Reshaping a nanobody against a GIY-YIG nuclease family protein

A loop proline, lying beside a hydrophobic patch of valines and leucines, is the landmark of this binding site. The target is a GIY-YIG nuclease family protein from an unclassified Curtobacterium, and the binder is a 119-residue nanobody. Every structure and binding effect here is computed, not measured.

Target sequence: MPLSSDERKTYRVYALVDPTNGVPYYVGQTANTLANRRQDHVRKSGNTRKGTWVRGLLSNHLEPQIVLLEELTGHRRDAYEREAYWIRKLRDEGQPLLN

Starting nanobody: QVQLVESGGGLVQAGGSLRLSCTASGRTSSINLMAWFRQAPGKEREFLATVNLQLGTIYYMDSVKGRFTISRDKGKNTVYLQMDSLKPEDTAVYYCTATSFGGGFKTYWGQGTQVTVSS

The two are predicted to dock like this:
Amino acid sequence: MPLSSDERKTYRVYALVDPTNGVPYYVGQTANTLANRRQDHVRKSGNTRKGTWVRGLLSNHLEPQIVLLEELTGHRRDAYEREAYWIRKLRDEGQPLLN
Amino acid sequence: QVQLVESGGGLVQAGGSLRLSCTASGRTSSINLMAWFRQAPGKEREFLATVNLQLGTIYYMDSVKGRFTISRDKGKNTVYLQMDSLKPEDTAVYYCTATSFGGGFKTYWGQGTQVTVSS
């Protein structure tokens, strides 16, 4: 049964990867489309290690690619929990995440 | 694991066209990207183009944009590289790659197919 204030959304947990070899450097989550979220990362420079990596790609005429890891329907907190799971999983596998 | 087979290479005159194919087989369910590279004699391997199999998005290096077109066969793990307006400088071995995720992101390489463009 639905509860009051039960606004559920579809969330996408994703990785940003090097376009030339598919190595993942960042995991995130979004309620937006992956295409839009990828563009956000390309257009907006942050002062984070991920932002520096994206600018490095851009300076070499490359752009990050985005890969869906998991799609879920739920609340933002559910998306954060799955994001954390994927970060741990990929780090345990030796991936060079910048999160 | 994943095997990649390229085909469609050959000899062509400058200004001509070729279409390369690459088919992935084996444990293909986790492939998320496929790409094309080339290596000319005495040169380093060069990335050309990639397609995201989940979203269909495509990226080209500037050196081939407008002349080469990457595409895919929906429902199969097959990608194509249509090469138009070929130049002698395009002579190389062309390689297909596939990248998967899951137990670790891995990139698989095909054996390559020779493209020779005569003047």

Numbering runs sequentially along each chain and follows no antibody scheme. At the start, the binder's CDR3 covers that proline, target P24, along with target V17, L69 and L90, while CDR2 follows the target strand from I66 to L68. Each variant is made from the best design so far, the parent sequence, and its mutations are carried forward only if it does better.

The first variant is F105->M, in CDR3, where the phenylalanine rests on target V17, P24, L69 and L90. The mutation is predicted to leave the binder gripping less tightly. No reliable pose emerges, but a flexible methionine may cover this patch less well than a flat ring.

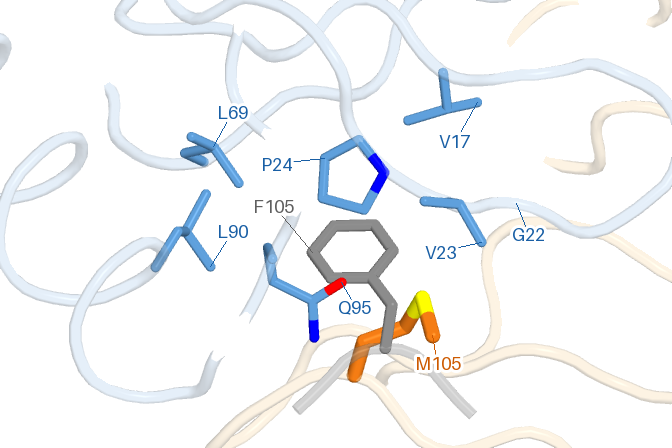
F105->M near target V17, P24, L69 and L90, with the old side chain gray, the new one orange and target residues blue. Dashes in these pictures mark polar contacts in a single prediction; the text follows the consensus of the predictions, so the two can differ.

In N32->L/L55->F/G104->S, binder N32 starts against target V67, L55 lies on target L34, and the G104 backbone hydrogen bonds to target E93. The complex is expected to form about as readily as before. Binder L32 keeps its contact and F55 adds target L68, while S104 loses the hydrogen bond. Small gains and losses may cancel.

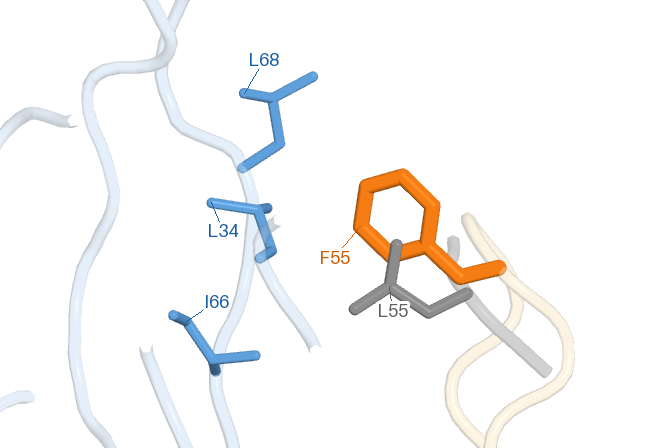
L55->F beside target L34, I66 and L68.

T50->F changes a CDR2 threonine that only brushes target P19 and Q65. In the model, it makes the binder less sticky toward the target. The variant cannot be placed with confidence, possibly because a phenyl ring needs more room than this position offers.

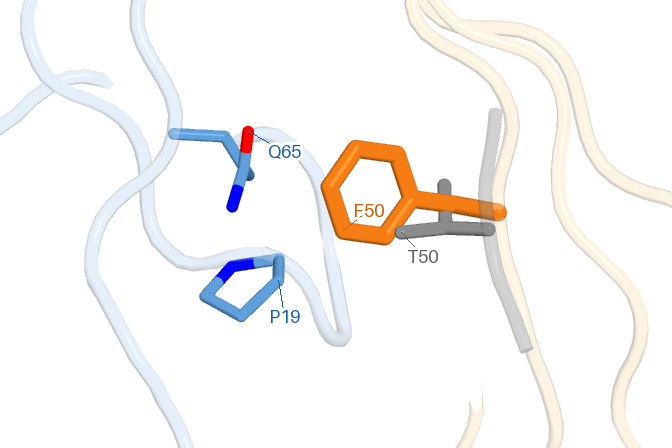
T50->F beside target P19 and Q65.

F105->Q puts an amide in place of the ring lying on target V17, P24, L69 and L90. The binder is predicted to hold on far more loosely than the parent sequence. Its pose is uncertain, but a polar group is probably a poor cover for this greasy surface, poorer even than methionine.

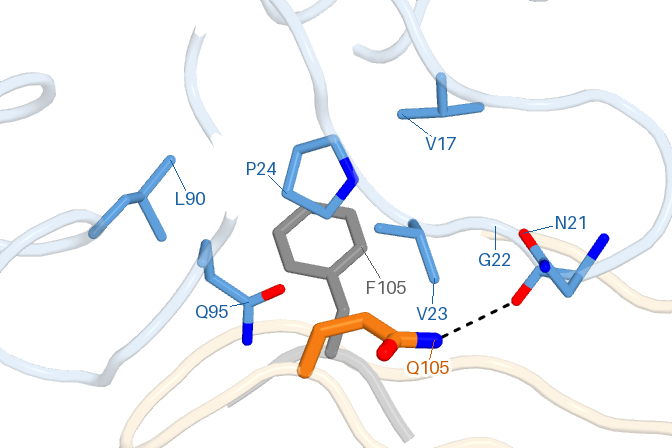
F105->Q near target V17, P24 and L90.

T99->S removes a methyl group from a CDR3 residue that touches target G22 and hydrogen bonds to the backbone of target N21. The computed result is a roughly equal binder. Serine keeps the hydroxyl and its bond, and the lost G22 contact seems to matter little.

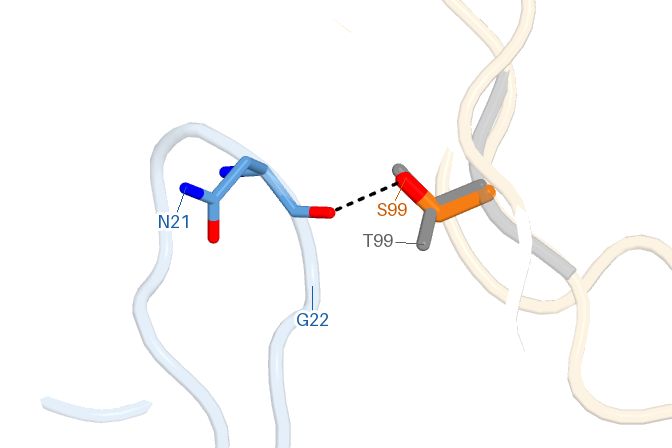
T99->S next to target N21 and G22.

N32->I/N52->W/Y59->V spans CDR1 and CDR2. Binder N32 touches target V67, N52 hydrogen bonds to the backbone of target I66, and Y59 bonds to the backbone of target H61 and L62. Predicted binding is weaker, with no dependable pose. Losing those backbone bonds could explain it, as could tryptophan's bulk, but the three mutations cannot be judged separately.

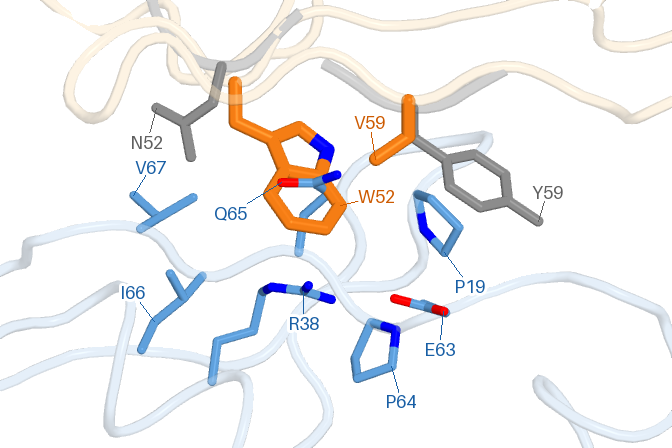
N52->W and Y59->V, laid onto the parent's pose, near target P19, E63, Q65 and I66.

A35->L enlarges a CDR1 alanine that has no lasting contact with the target. The complex is predicted to form far more readily, and this variant becomes the parent sequence. Leucine reaches target T20 and N21, probably filling a gap beside that loop. CDR3 also settles differently: binder F101 spreads onto target V17, P24 and L90, while F105 now lies toward target Q95. These gains seem to outweigh the contacts lost by binder F37, T99 and T107.

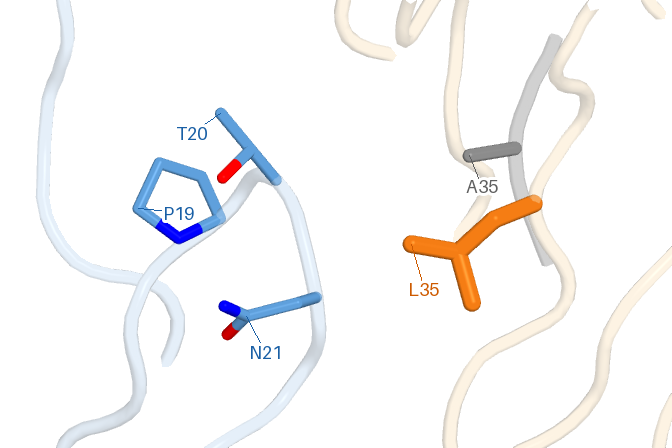
A35->L beside target P19, T20 and N21.

L35->A/I58->T shortens the leucine resting on target T20 and N21 and changes a CDR2 isoleucine with no regular target partner. The modelled binder is far less sticky. Neither new residue keeps a contact, and binder F101 withdraws from target V17, P24 and V67. The return to alanine is the likely cause, since it undoes the previous single mutation.

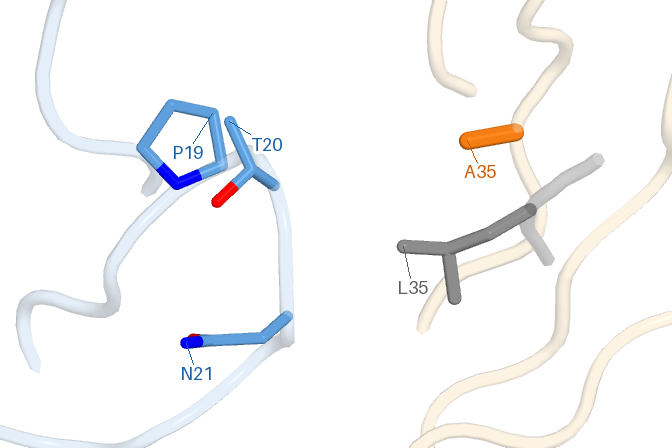
L35->A beside target P19, T20 and N21.

In Q54->R/F105->Y, binder Q54 starts on target V67 and L68, with a hydrogen bond to the L68 backbone, while F105 lies along target G22, V23, P24 and Q95. The variant is expected to hold on more loosely than the parent sequence. Tyrosine keeps the same contacts. Arginine gains a salt bridge to target E71 but gives up V67 and the backbone bond, which may be a poor trade, although the tyrosine hydroxyl could also carry a cost.

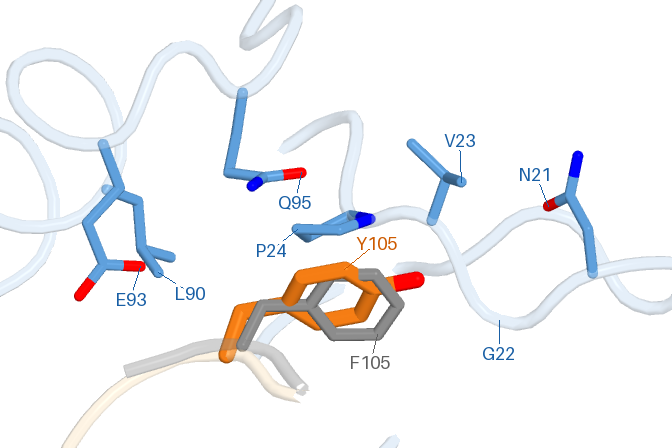
F105->Y near target G22, V23, P24, E93 and Q95.

G102->D adds a charged side chain to a CDR3 glycine that makes no persistent target contact. It leaves a weaker predicted binder. Aspartate finds no partner, and despite some new contacts elsewhere, binder F101 loses target V17 and P24. Glycine may allow a loop shape that keeps the neighboring ring seated.

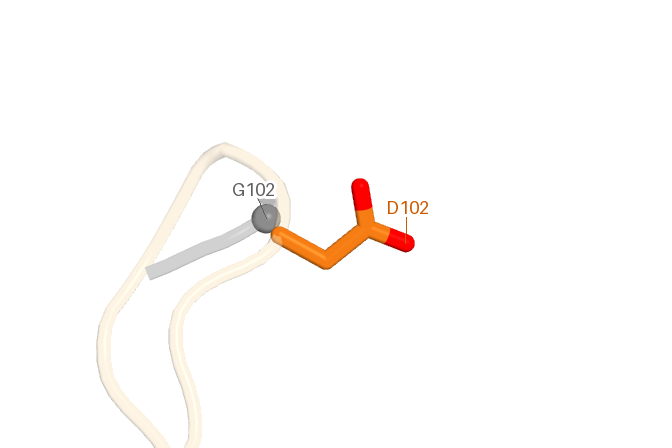
G102->D, with no target residue close enough to be drawn.

L55->D/Y59->D/G104->F alters CDR2 and CDR3. Binder L55 touches target L34, Y59 lies on target L62 and bonds to the H61 backbone, and G104 grazes target K89 and E93. Predicted binding is tighter, and all three mutations join the parent sequence. Binder D59 hydrogen bonds to target Q65 and the E63 backbone while touching P19 and L62. Binder F104 rests on target E93, and D55 makes little contact. The new polar bonds are a plausible source of the gain, but no variant isolates them.

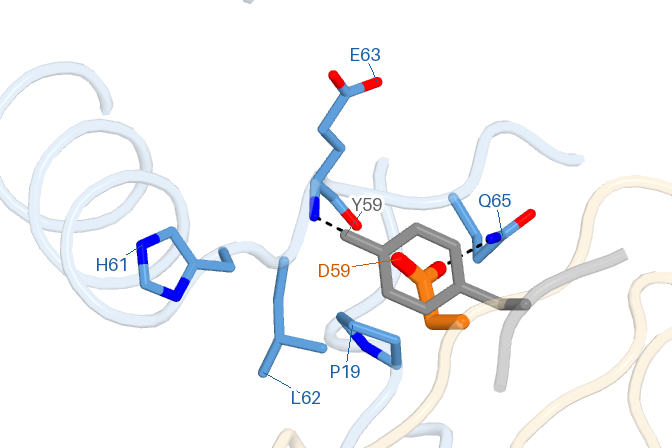
Y59->D among target P19, H61, L62, E63 and Q65.

Q54->V/T57->Q/F105->Q replaces the glutamine bonded to the backbone of target L68, a threonine against target Q65, and the ring on target P24 and Q95. The complex is computed to form far less readily. Both new glutamines find hydrogen bonds, Q57 to target R38 and Q65, and Q105 to target G22 and Q95, but V54 loses hold of the strand. New bonds at the surface must compete with water, so they may not repay the lost packing and backbone bond.

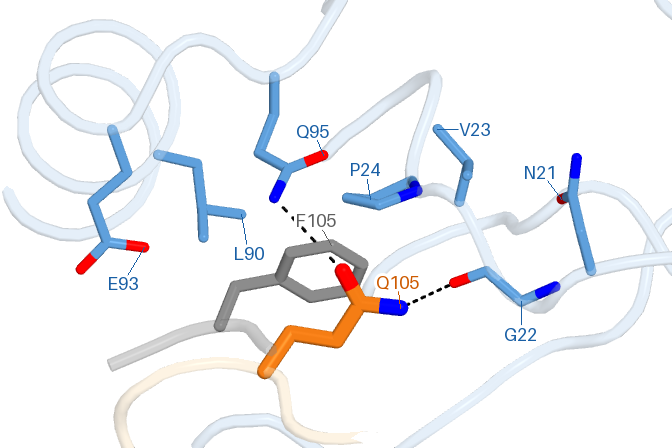
F105->Q near target G22, P24, E93 and Q95.

I58->T now comes alone, at a CDR2 position that only skims target Q65. It renders the modelled binder stickier and is carried forward. Threonine touches the target just as lightly, so the contacts do not explain the gain. The result does support blaming L35->A for the earlier paired loss.

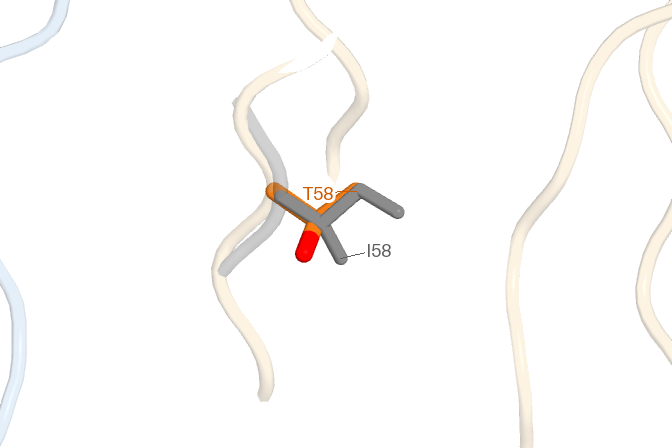
I58->T, with no target residue near enough to show.

F101->L/F104->V/F105->G replaces three CDR3 rings. Binder F101 covers target V17, P24, V67, L69 and L90, F104 leans on target E93, and F105 meets target G22, P24 and Q95. The variant is predicted to hold on about as tightly as the parent sequence, which stays unchanged. Leucine still reaches target P24, V67 and L69, while the other two positions nearly let go. The contacts do not explain why so much loss is tolerated, though a glycine might let the loop relax.

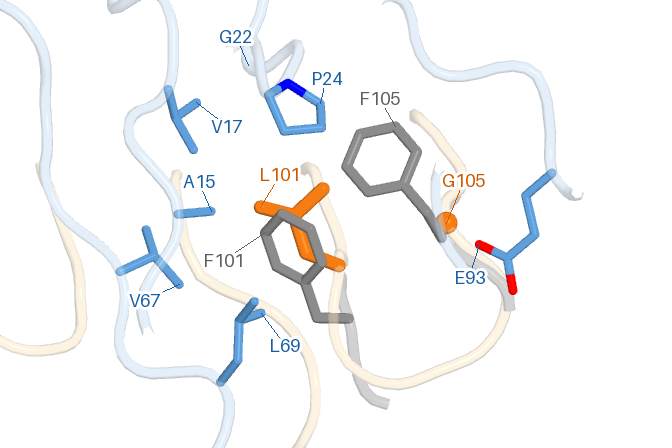
F101->L and F105->G near target V17, P24, V67, L69 and E93.

L33->E changes a CDR1 leucine lying on target V17 and Q65. It leaves a far weaker predicted binder, with no trustworthy pose. A carboxylate pressed against valine would have to shed water with no opposite charge to compensate, which is the likely penalty.

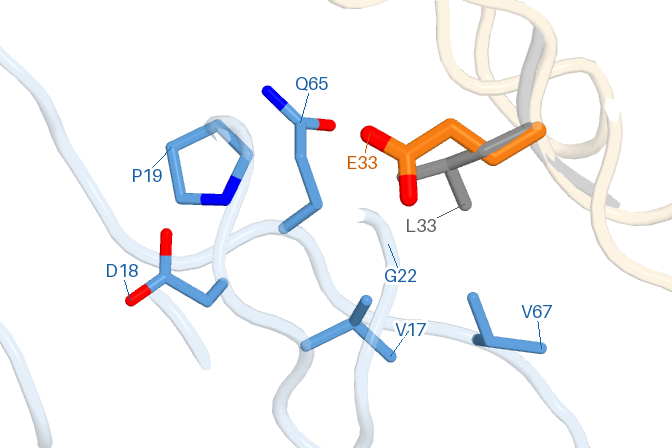
L33->E, laid onto the parent's pose, near target V17, D18, Q65 and V67.

In N32->S/G103->P, binder N32 begins against target V67, and the G103 backbone hydrogen bonds to target K89. The pair is predicted to tighten binding, and both enter the parent sequence. Those contacts survive, and binder F101 extends to target A15, though L35 loses target T20. Proline may stiffen CDR3 in a useful shape, but its share cannot be separated from the serine's.

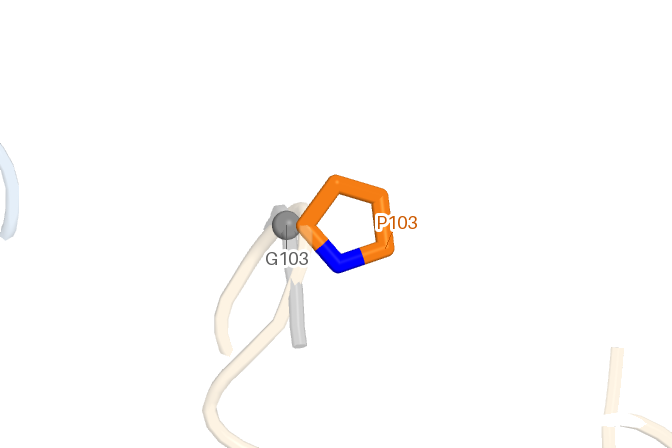
G103->P, with no target residue close enough to be drawn.

L35->A/T99->V/F105->R changes the leucine on target N21, a threonine just reaching target G22, and the ring on target P24 and Q95. The complex is expected to form less readily. Binder V99 sits on target G22, and R105 hydrogen bonds to target N21 and Q95, but A35 loses contact and L33 leaves target V17. Given the earlier results at position 35, the missing leucine is a likely contributor.

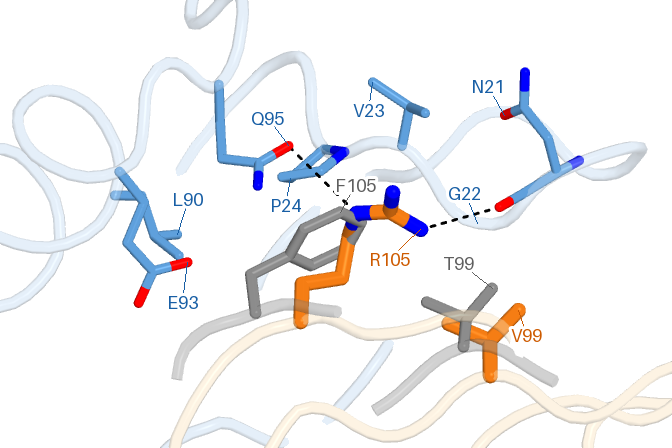
F105->R and T99->V near target N21, G22, P24 and Q95.

F101->V shrinks the side chain that spans target A15, V17, P24, V67, L69 and L90. The computed outcome is a binder about as good as the parent sequence, so the mutation is not kept. Valine retains only target V67 and L69, but binder F105 now touches those residues too, suggesting that one hydrophobic side chain in this loop can cover for another.

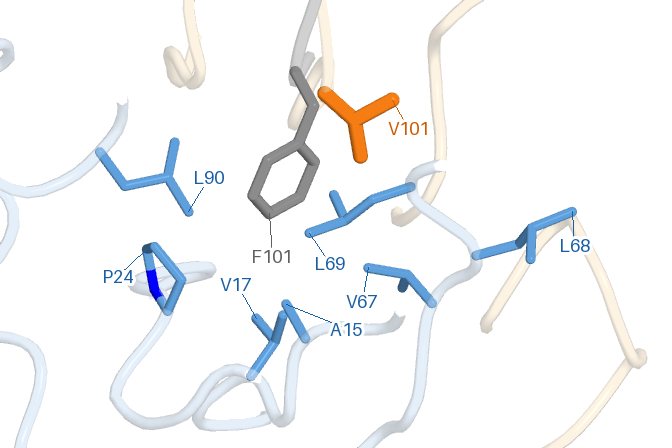
F101->V among target A15, V17, P24, V67, L69 and L90.

The best design overall carries N32->S/A35->L/L55->D/I58->T/Y59->D/G103->P/G104->F. It is predicted to bind far better than the starting nanobody, and its interface is modelled with confidence.

Final nanobody: QVQLVESGGGLVQAGGSLRLSCTASGRTSSISLMLWFRQAPGKEREFLATVNLQDGTTDYMDSVKGRFTISRDKGKNTVYLQMDSLKPEDTAVYYCTATSFGPFFKTYWGQGTQVTVSS

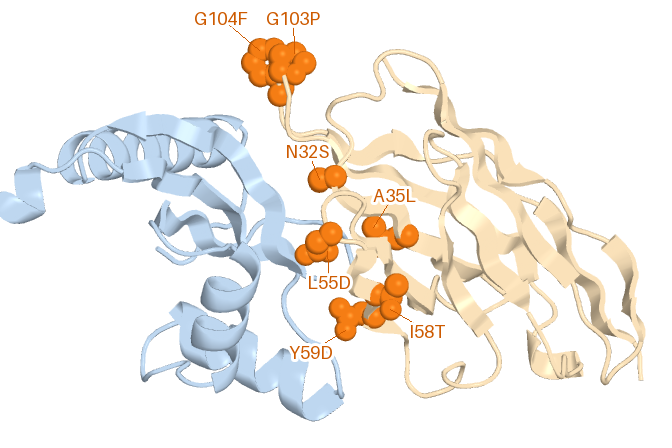
The whole final complex, with the target pale blue, the binder pale orange and the side chains that differ from the start as orange spheres.

The predictions favor a binder that covers the target's hydrophobic patch and hydrogen bonds along the strand beside it. In CDR1, that means leucine at 33 against target V17 and leucine at 35 against the target loop at N21. In CDR2, it means modest polar side chains: N52 and Q54 for the backbone of target I66 and L68, T57 and D59 for target Q65, and T50 for target P19. Threonine is also favored at 58, for no evident contact reason.

In CDR3, the predictions favor hydrophobic cover over target P24, V67 and L69, supplied by binder positions 101 and 105, though no single ring appears indispensable. They argue against alanine at 35, a negative charge at 33 or 102, and a bulky ring at 50. Glutamine at 105 is also best avoided, and variants that give up the backbone bonds at 52 or 54 consistently fare worse, although always alongside other mutations.